A helical minibinder against a PadR domain from Oscillibacter

The binder covered a helical face of the target, where small and hydrophobic residues lay beside charged ones, along with a loop near the N-terminus and an arginine-bearing loop and strand. The target was the transcription regulator PadR N-terminal domain-containing protein from Oscillibacter. All structures and binding outcomes here were computed rather than measured.

Target sequence: MARQPLKSLTESMFYVLLALWRQERCGTEIAAYVRQLTEGRVALGPGTLYAILGKFQEEELIRETWSQGRMRVYRITENGRALFRREMENMRRCVGDGQREMREEEEV

Starting binder: MSEEEERNERFLQLAKEALEEFRRRFPDEFDDDDSDLMMEAFGRLYRVYEADRDISVEEFVRLLRRELRRLKREAERRQ

Modelled complex:
Amino acid sequence: MARQPLKSLTESMFYVLLALWRQERCGTEIAAYVRQLTEGRVALGPGTLYAILGKFQEEELIRETWSQGRMRVYRITENGRALFRREMENMRRCVGDGQREMREEEEV
Amino acid sequence: MSEEEERNERFLQLAKEALEEFRRRFPDEFDDDDSDLMMEAFGRLYRVYEADRDISVEEFVRLLRRELRRLKREAERRQ
Repeated sequence: MARQPLKSLTESMFYVLLALWRQERCGTEIAAYVRQLTEGRVALGPGTLYAILGKFQEEELIRETWSQGRMRVYRITENGRALFRREMENMRRCVGDGQREMREEEEV
Repeated sequence: MSEEEERNERFLQLAKEALEEFRRRFPDEFDDDDSDLMMEAFGRLYRVYEADRDISVEEFVRLLRRELRRLKREAERRQ
């Protein structure tokens, strides 16, 4: 039985880290970015968003950089970047394997 | 799906249901001004979830409420 790829992130978690890859964002901006990027396929409701941000902060994958009133701004840490890179590489390998097998079936 | 991904999916589903149930049962105990305390509460409860993967929504809500109350008391005492 083939081992499953090492994948630790849910889809929502993946997109929260992606939303923080290039810039700091508050929770509202994270939700808006993900909704726009995925054309609504991935929705981050308040419970999901709170849970992801809380878990990521506890695991030191993100940190709060500053806040003003109710707005809290987050950035991805080097640990978060390393995890995201690993997930990207795992997915790239899976896509490559799949594409290779699909091409070989079509050519026969 | 990996074991870790499946565990994370279950945590997010639990958290979604727990927040929904919390708001239904205790509508006056959480508002937008408490969002950072709620995020901290979920972070601490993630460690509880790791120790008890079979925790029910009802138990999770009870612990979430207790943790949020504790964090609110700590914030008030620093005044």

The first design put proline in place of Met39, which lay in the binder's second helix against target Leu53 and Tyr74. This replacement was predicted to strongly disfavor binding, and no reliable binding geometry emerged. Proline lacks a backbone amide hydrogen and can strain a helix, a cost this binder perhaps could not absorb. The starting binder remained the running best.

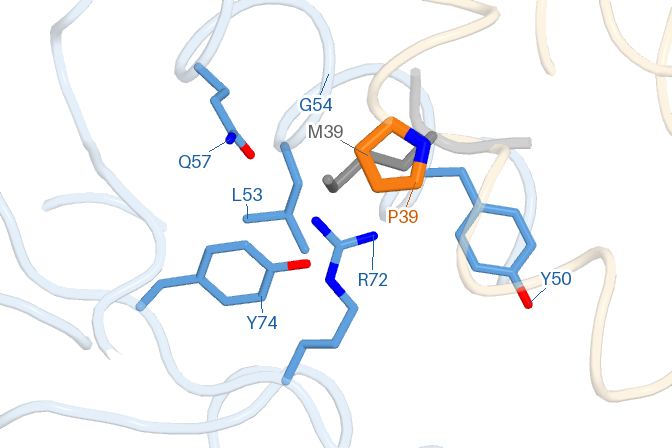
Proline (orange) in place of Met39 (gray), overlaid on the earlier pose, with target residues including Leu53 and Tyr74 in blue. Here and below, any dashes link polar atoms that lie close in one sampled model; the description keeps to bonds found in a majority of the models.

Next came glutamate in place of Lys16, a first-helix residue with no consistent target contact. The prediction amounted to an improvement, and this became the running best. Glu16 nestled against target Gly45 and Gly47, hydrogen bonding to the backbone of Gly47 and Thr48 and to the Thr48 side chain. A target helix begins there, and its exposed amide groups probably suited a carboxylate much better than a positive lysine.

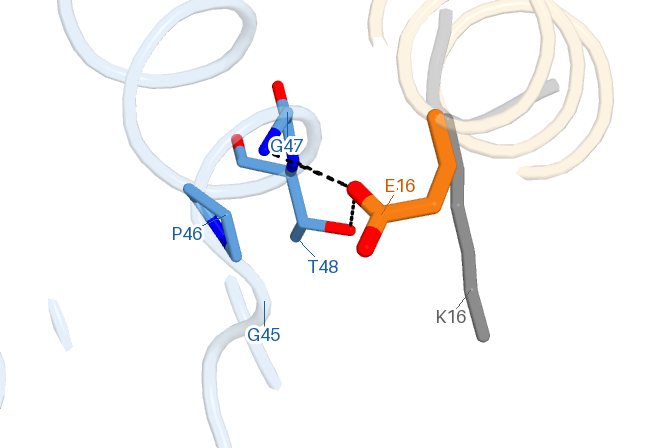
Glutamate in place of Lys16, with target Gly45, Pro46, Gly47 and Thr48.

With Glu16 present, proline was again put in place of Met39, which now touched target Tyr50, Leu53, Gly54 and Tyr74. Predicted binding improved greatly, and the running best now carried both replacements. Pro39 rested on target Tyr50 and Leu53. Binder Tyr46 and Arg47 gained packing against target Glu58, while binder Phe30 and Asp36 left target Tyr50 and Arg72, respectively. Only Glu16 distinguished this design from the first, so its anchoring may have let the second helix settle differently around the compact ring.

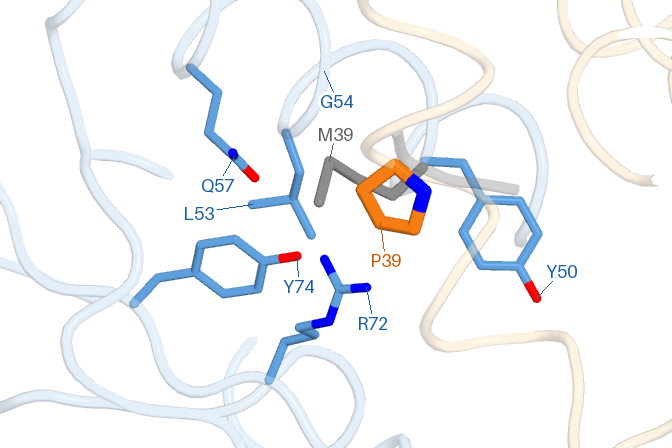
Proline in place of Met39, with target Tyr50, Leu53, Gly54 and Tyr74.

Serine was tried in place of Asp36, which lay in the second helix against target Arg70 and Met71. The modelled interface bound far worse, and aspartate stayed. Ser36 had no lasting partner, the binder shifted, and even its first helix lost contacts with target Ser8, Thr10 and Gly45. A negative charge beside the target's arginines may have helped position the whole binder.

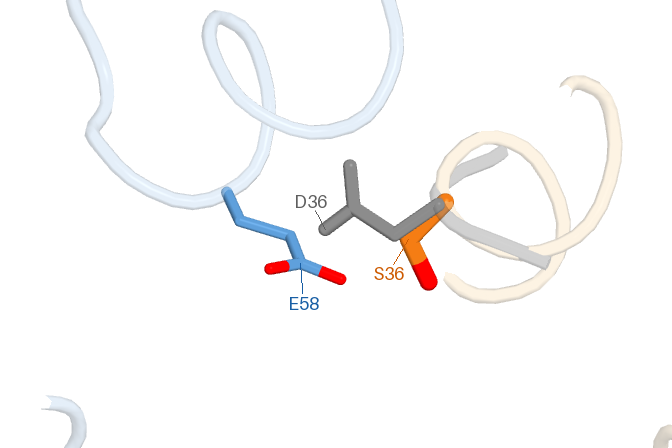
Serine in place of Asp36, with the old binder overlaid on the new pose and target Glu58 drawn.

Glutamine went in place of Glu5, a first-helix residue salt-bridged to target Lys7. The variant brought no predicted gain or loss and was set aside. Gln5 only grazed target Ser8, Leu9 and Thr10. The bridge probably contributed little, as is common where water competes for both charges.

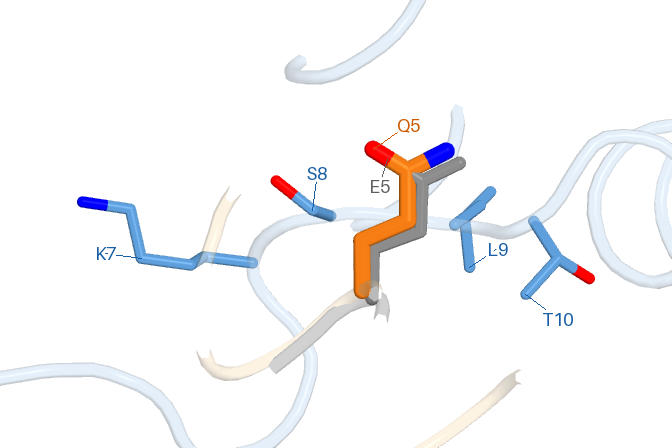
Glutamine in place of Glu5, with target Lys7, Ser8, Leu9 and Thr10.

Another design had arginine in place of Ser35, which sat in the second helix against target Tyr50. Predicted affinity stood far below that of the running best, so serine stayed. The binder could not be placed with confidence. Arginine was probably too bulky beside the tyrosine ring, and its charge may have been unwelcome near the target's arginines.

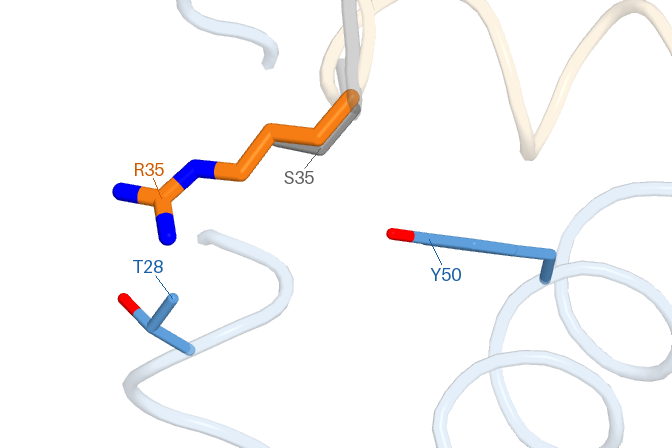
Arginine in place of Ser35, overlaid on the earlier pose, with target Thr28 and Tyr50.

The second helix next received glutamate in place of Asp33, which shared a backbone hydrogen bond with target Arg70. Its computed influence on binding was neutral, and it was not kept. Glu33 lay against that arginine and formed a salt bridge, apparently exchanging one polar interaction for another of similar worth.

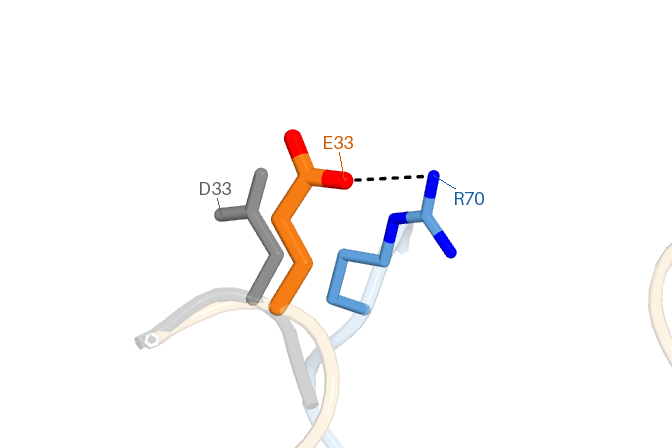
Glutamate in place of Asp33, with target Arg70.

Tyrosine then stood in place of Ser2, a loop residue hydrogen bonded to the backbone of target Lys7. In sum, the predicted change was neutral, leaving the running best as it was. Tyr2 found no regular contact, suggesting that this end of the binder added little grip.

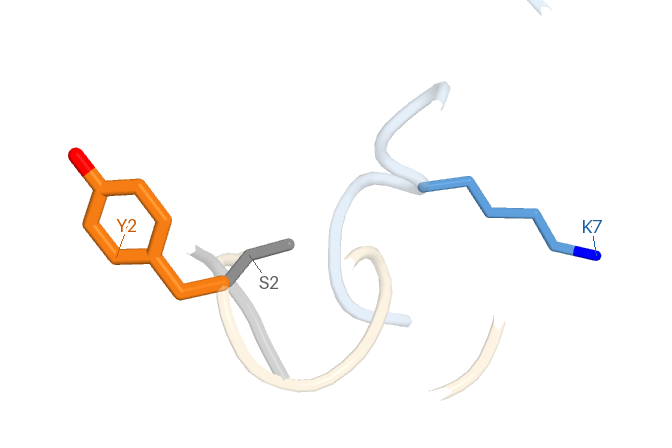
Tyrosine in place of Ser2, with target Lys7.

In the first helix, leucine went in place of Asn8, which touched target Met13 and hydrogen bonded to the backbone of target Ser8. Predicted binding held, and asparagine was retained. Leu8 packed against target Thr10, Met13 and Lys55, while some second-helix contacts disappeared, including the salt bridge from binder Asp34 to target Arg70. The added packing may have just balanced the losses.

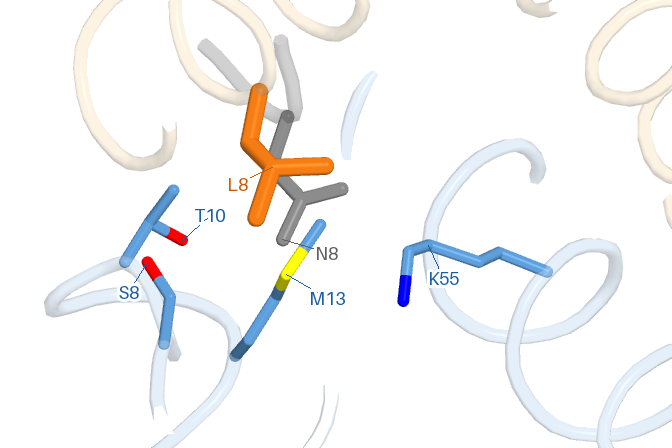
Leucine in place of Asn8, with target Ser8, Thr10, Met13 and Lys55.

Tryptophan was tried in place of Phe11, whose ring reached from the first helix to target Ala51. The modelled interface bound about as well, and phenylalanine stayed. Trp11 touched target Ala51 and Lys55 and hydrogen bonded to the Ala51 backbone. The site seemed to have room for a larger ring, although the contacts did not explain why the new bond brought no benefit.

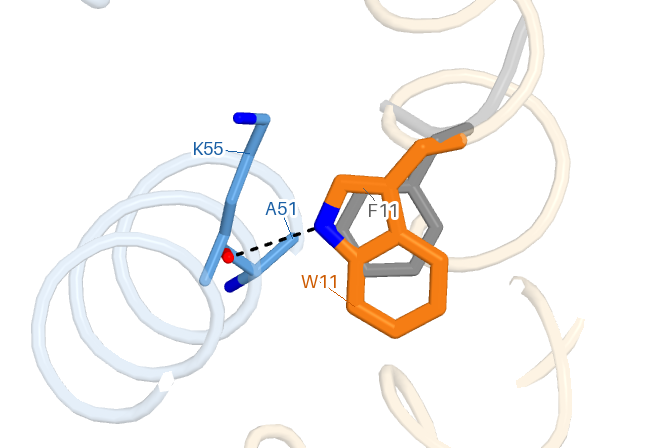
Tryptophan in place of Phe11, with target Ala51 and Lys55.

One position along, tyrosine went in place of Leu12, which was tucked among target Thr10, Met13 and Ile52. This variant was dropped, as it was predicted to bind far worse. No dependable arrangement of the complex was found. A rigid, hydroxyl-tipped ring was probably too large or too polar for this mostly hydrophobic spot.

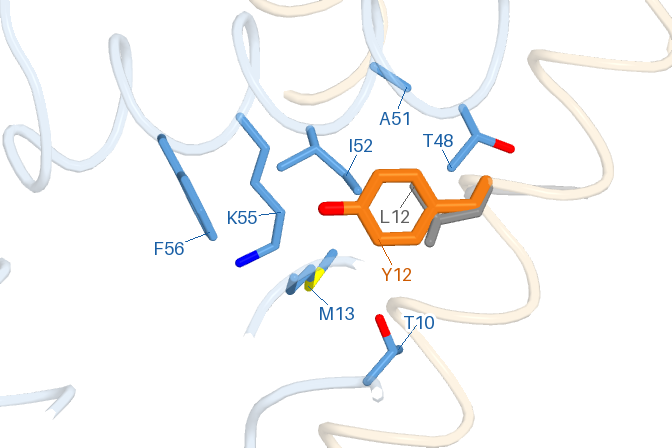
Tyrosine in place of Leu12, overlaid on the earlier pose, with target Thr10, Met13 and Ile52.

Near the start of the first helix, aspartate went in place of Glu4, which leaned on target Ser8. Computed affinity stood level with that of the running best, and glutamate was retained. The shorter Asp4 only brushed target Leu6, Lys7 and Ser8, while binder Asp33 came to rest against target Arg70. As with binder positions 2 and 5, contact with this target loop seemed to matter little.

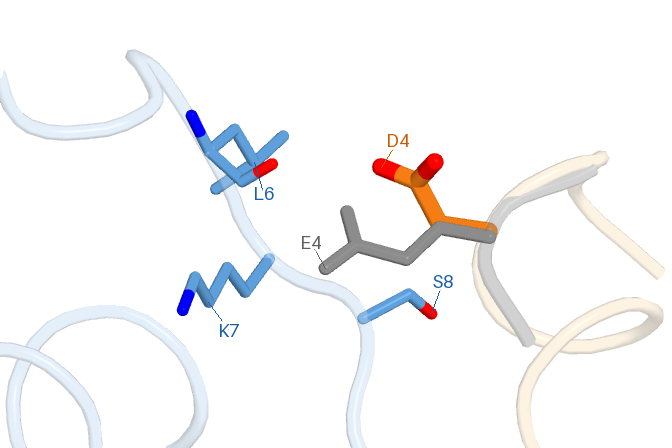
Aspartate in place of Glu4, with target Leu6, Lys7 and Ser8.

Valine was then tried in place of Leu12, the leucine touching target Thr10, Met13 and Ile52. The replacement was expected to disfavor binding, and leucine stayed. Val12 touched only target Thr48, apparently too short to reach leucine's partners, and binder Glu16, Leu19 and Asp36 also lost some packing. Taken with tyrosine, this suggested a site selective for size and shape.

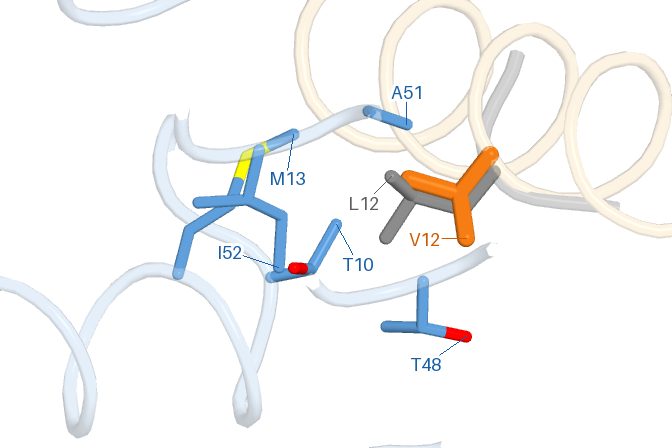
Valine in place of Leu12, with target Thr10, Met13, Thr48 and Ile52.

Arginine followed in place of Phe11, the ring resting on target Ala51. The prediction amounted to a large setback, and the design was discarded. Arg11 made no persistent contact, binder Asn8 lost its hydrogen bond to target Ser8, and binder Leu12 parted from target Met13. Since tryptophan had been tolerated, a broad hydrophobic face here probably supported the neighboring contacts.

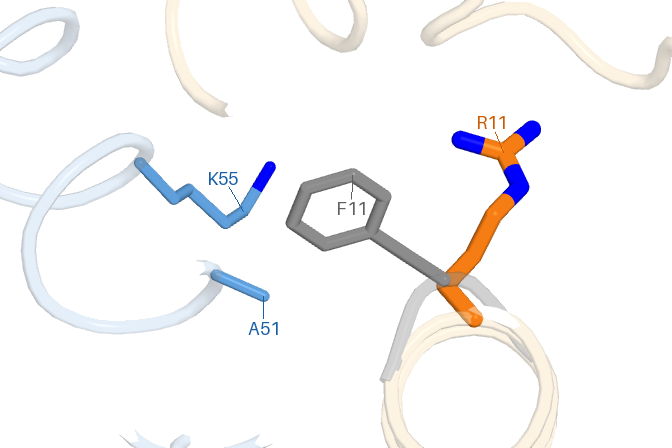
Arginine in place of Phe11, with target Ala51 and Lys55.

In the second helix, glutamine went in place of Tyr46, which lay across target Lys55, Glu58 and Glu59 and hydrogen bonded to Glu59. Predicted binding worsened, so tyrosine stayed. Gln46 reached only target Lys55. Binder Arg47 lost its packing against target Glu58, and some first-helix contacts were rearranged. Glutamine could probably match neither the ring's flat surface nor the reach of its hydroxyl.

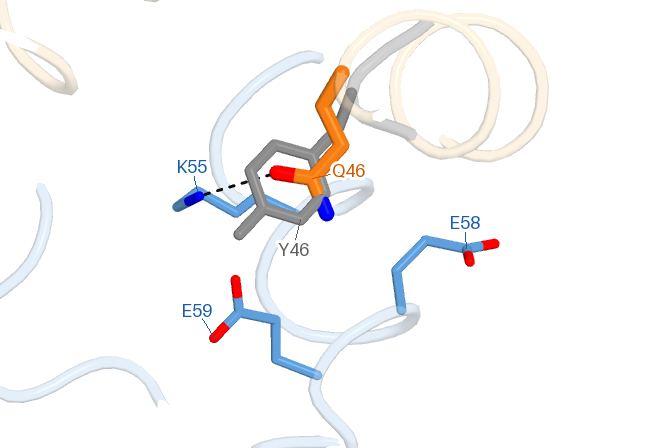
Glutamine in place of Tyr46, with target Lys55, Glu58 and Glu59.

Methionine was put in place of Ala15, a first-helix residue that only skimmed target Gly47 and Ala51. The modelled interface bound no differently, and alanine was retained. Met15 settled against target Ala51, and binder Phe11 gained contact with target Lys55. There seemed to be room for the longer side chain, but the contacts did not explain why filling it brought no gain.

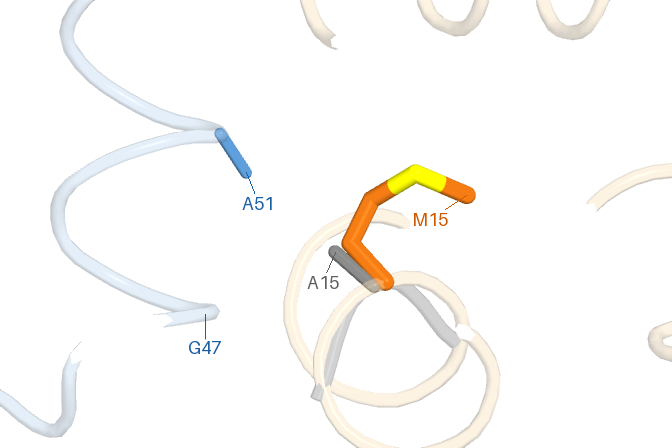
Methionine in place of Ala15, with target Gly47 and Ala51.

The best design overall was the third, carrying glutamate in place of Lys16 and proline in place of Met39. It was predicted to bind far better than the starting binder, and its interface was modelled with confidence.

Final binder: MSEEEERNERFLQLAEEALEEFRRRFPDEFDDDDSDLMPEAFGRLYRVYEADRDISVEEFVRLLRRELRRLKREAERRQ

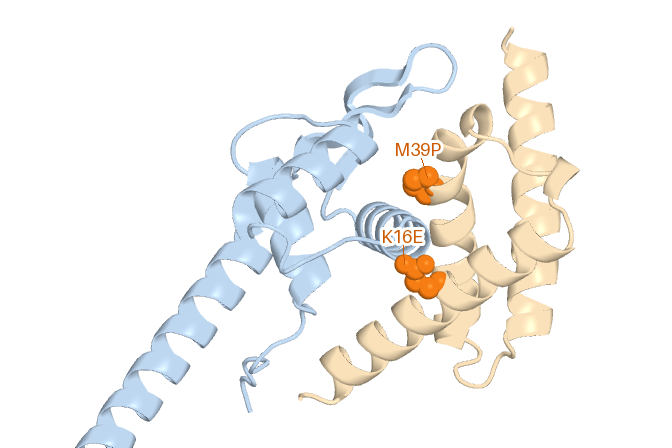
The final complex, with the target in pale blue, the binder in pale orange, and the side chains of binder Glu16 and Pro39 as orange spheres.

Against this target, the predictions favored a first helix with glutamate at position 16 to hydrogen bond to target Gly47 and Thr48, leucine at 12 to fit among target Thr10, Met13 and Ile52, and an aromatic ring at 11 over target Ala51. In the second helix, they favored a small residue at 35 beside target Tyr50, aspartate at 36 near target Arg70, and tyrosine at 46 spanning target Lys55, Glu58 and Glu59. Proline at 39, against target Tyr50 and Leu53, was favored only once Glu16 was present.

Binder positions 2, 4, 5, 8, 15 and 33 each tolerated the one replacement tried, without predicted gain. The predictions argued against arginine at 11 or 35, a larger ring or a shorter branch at 12, removing the charge at 36 or the ring at 46, and proline at 39 while lysine remained at 16.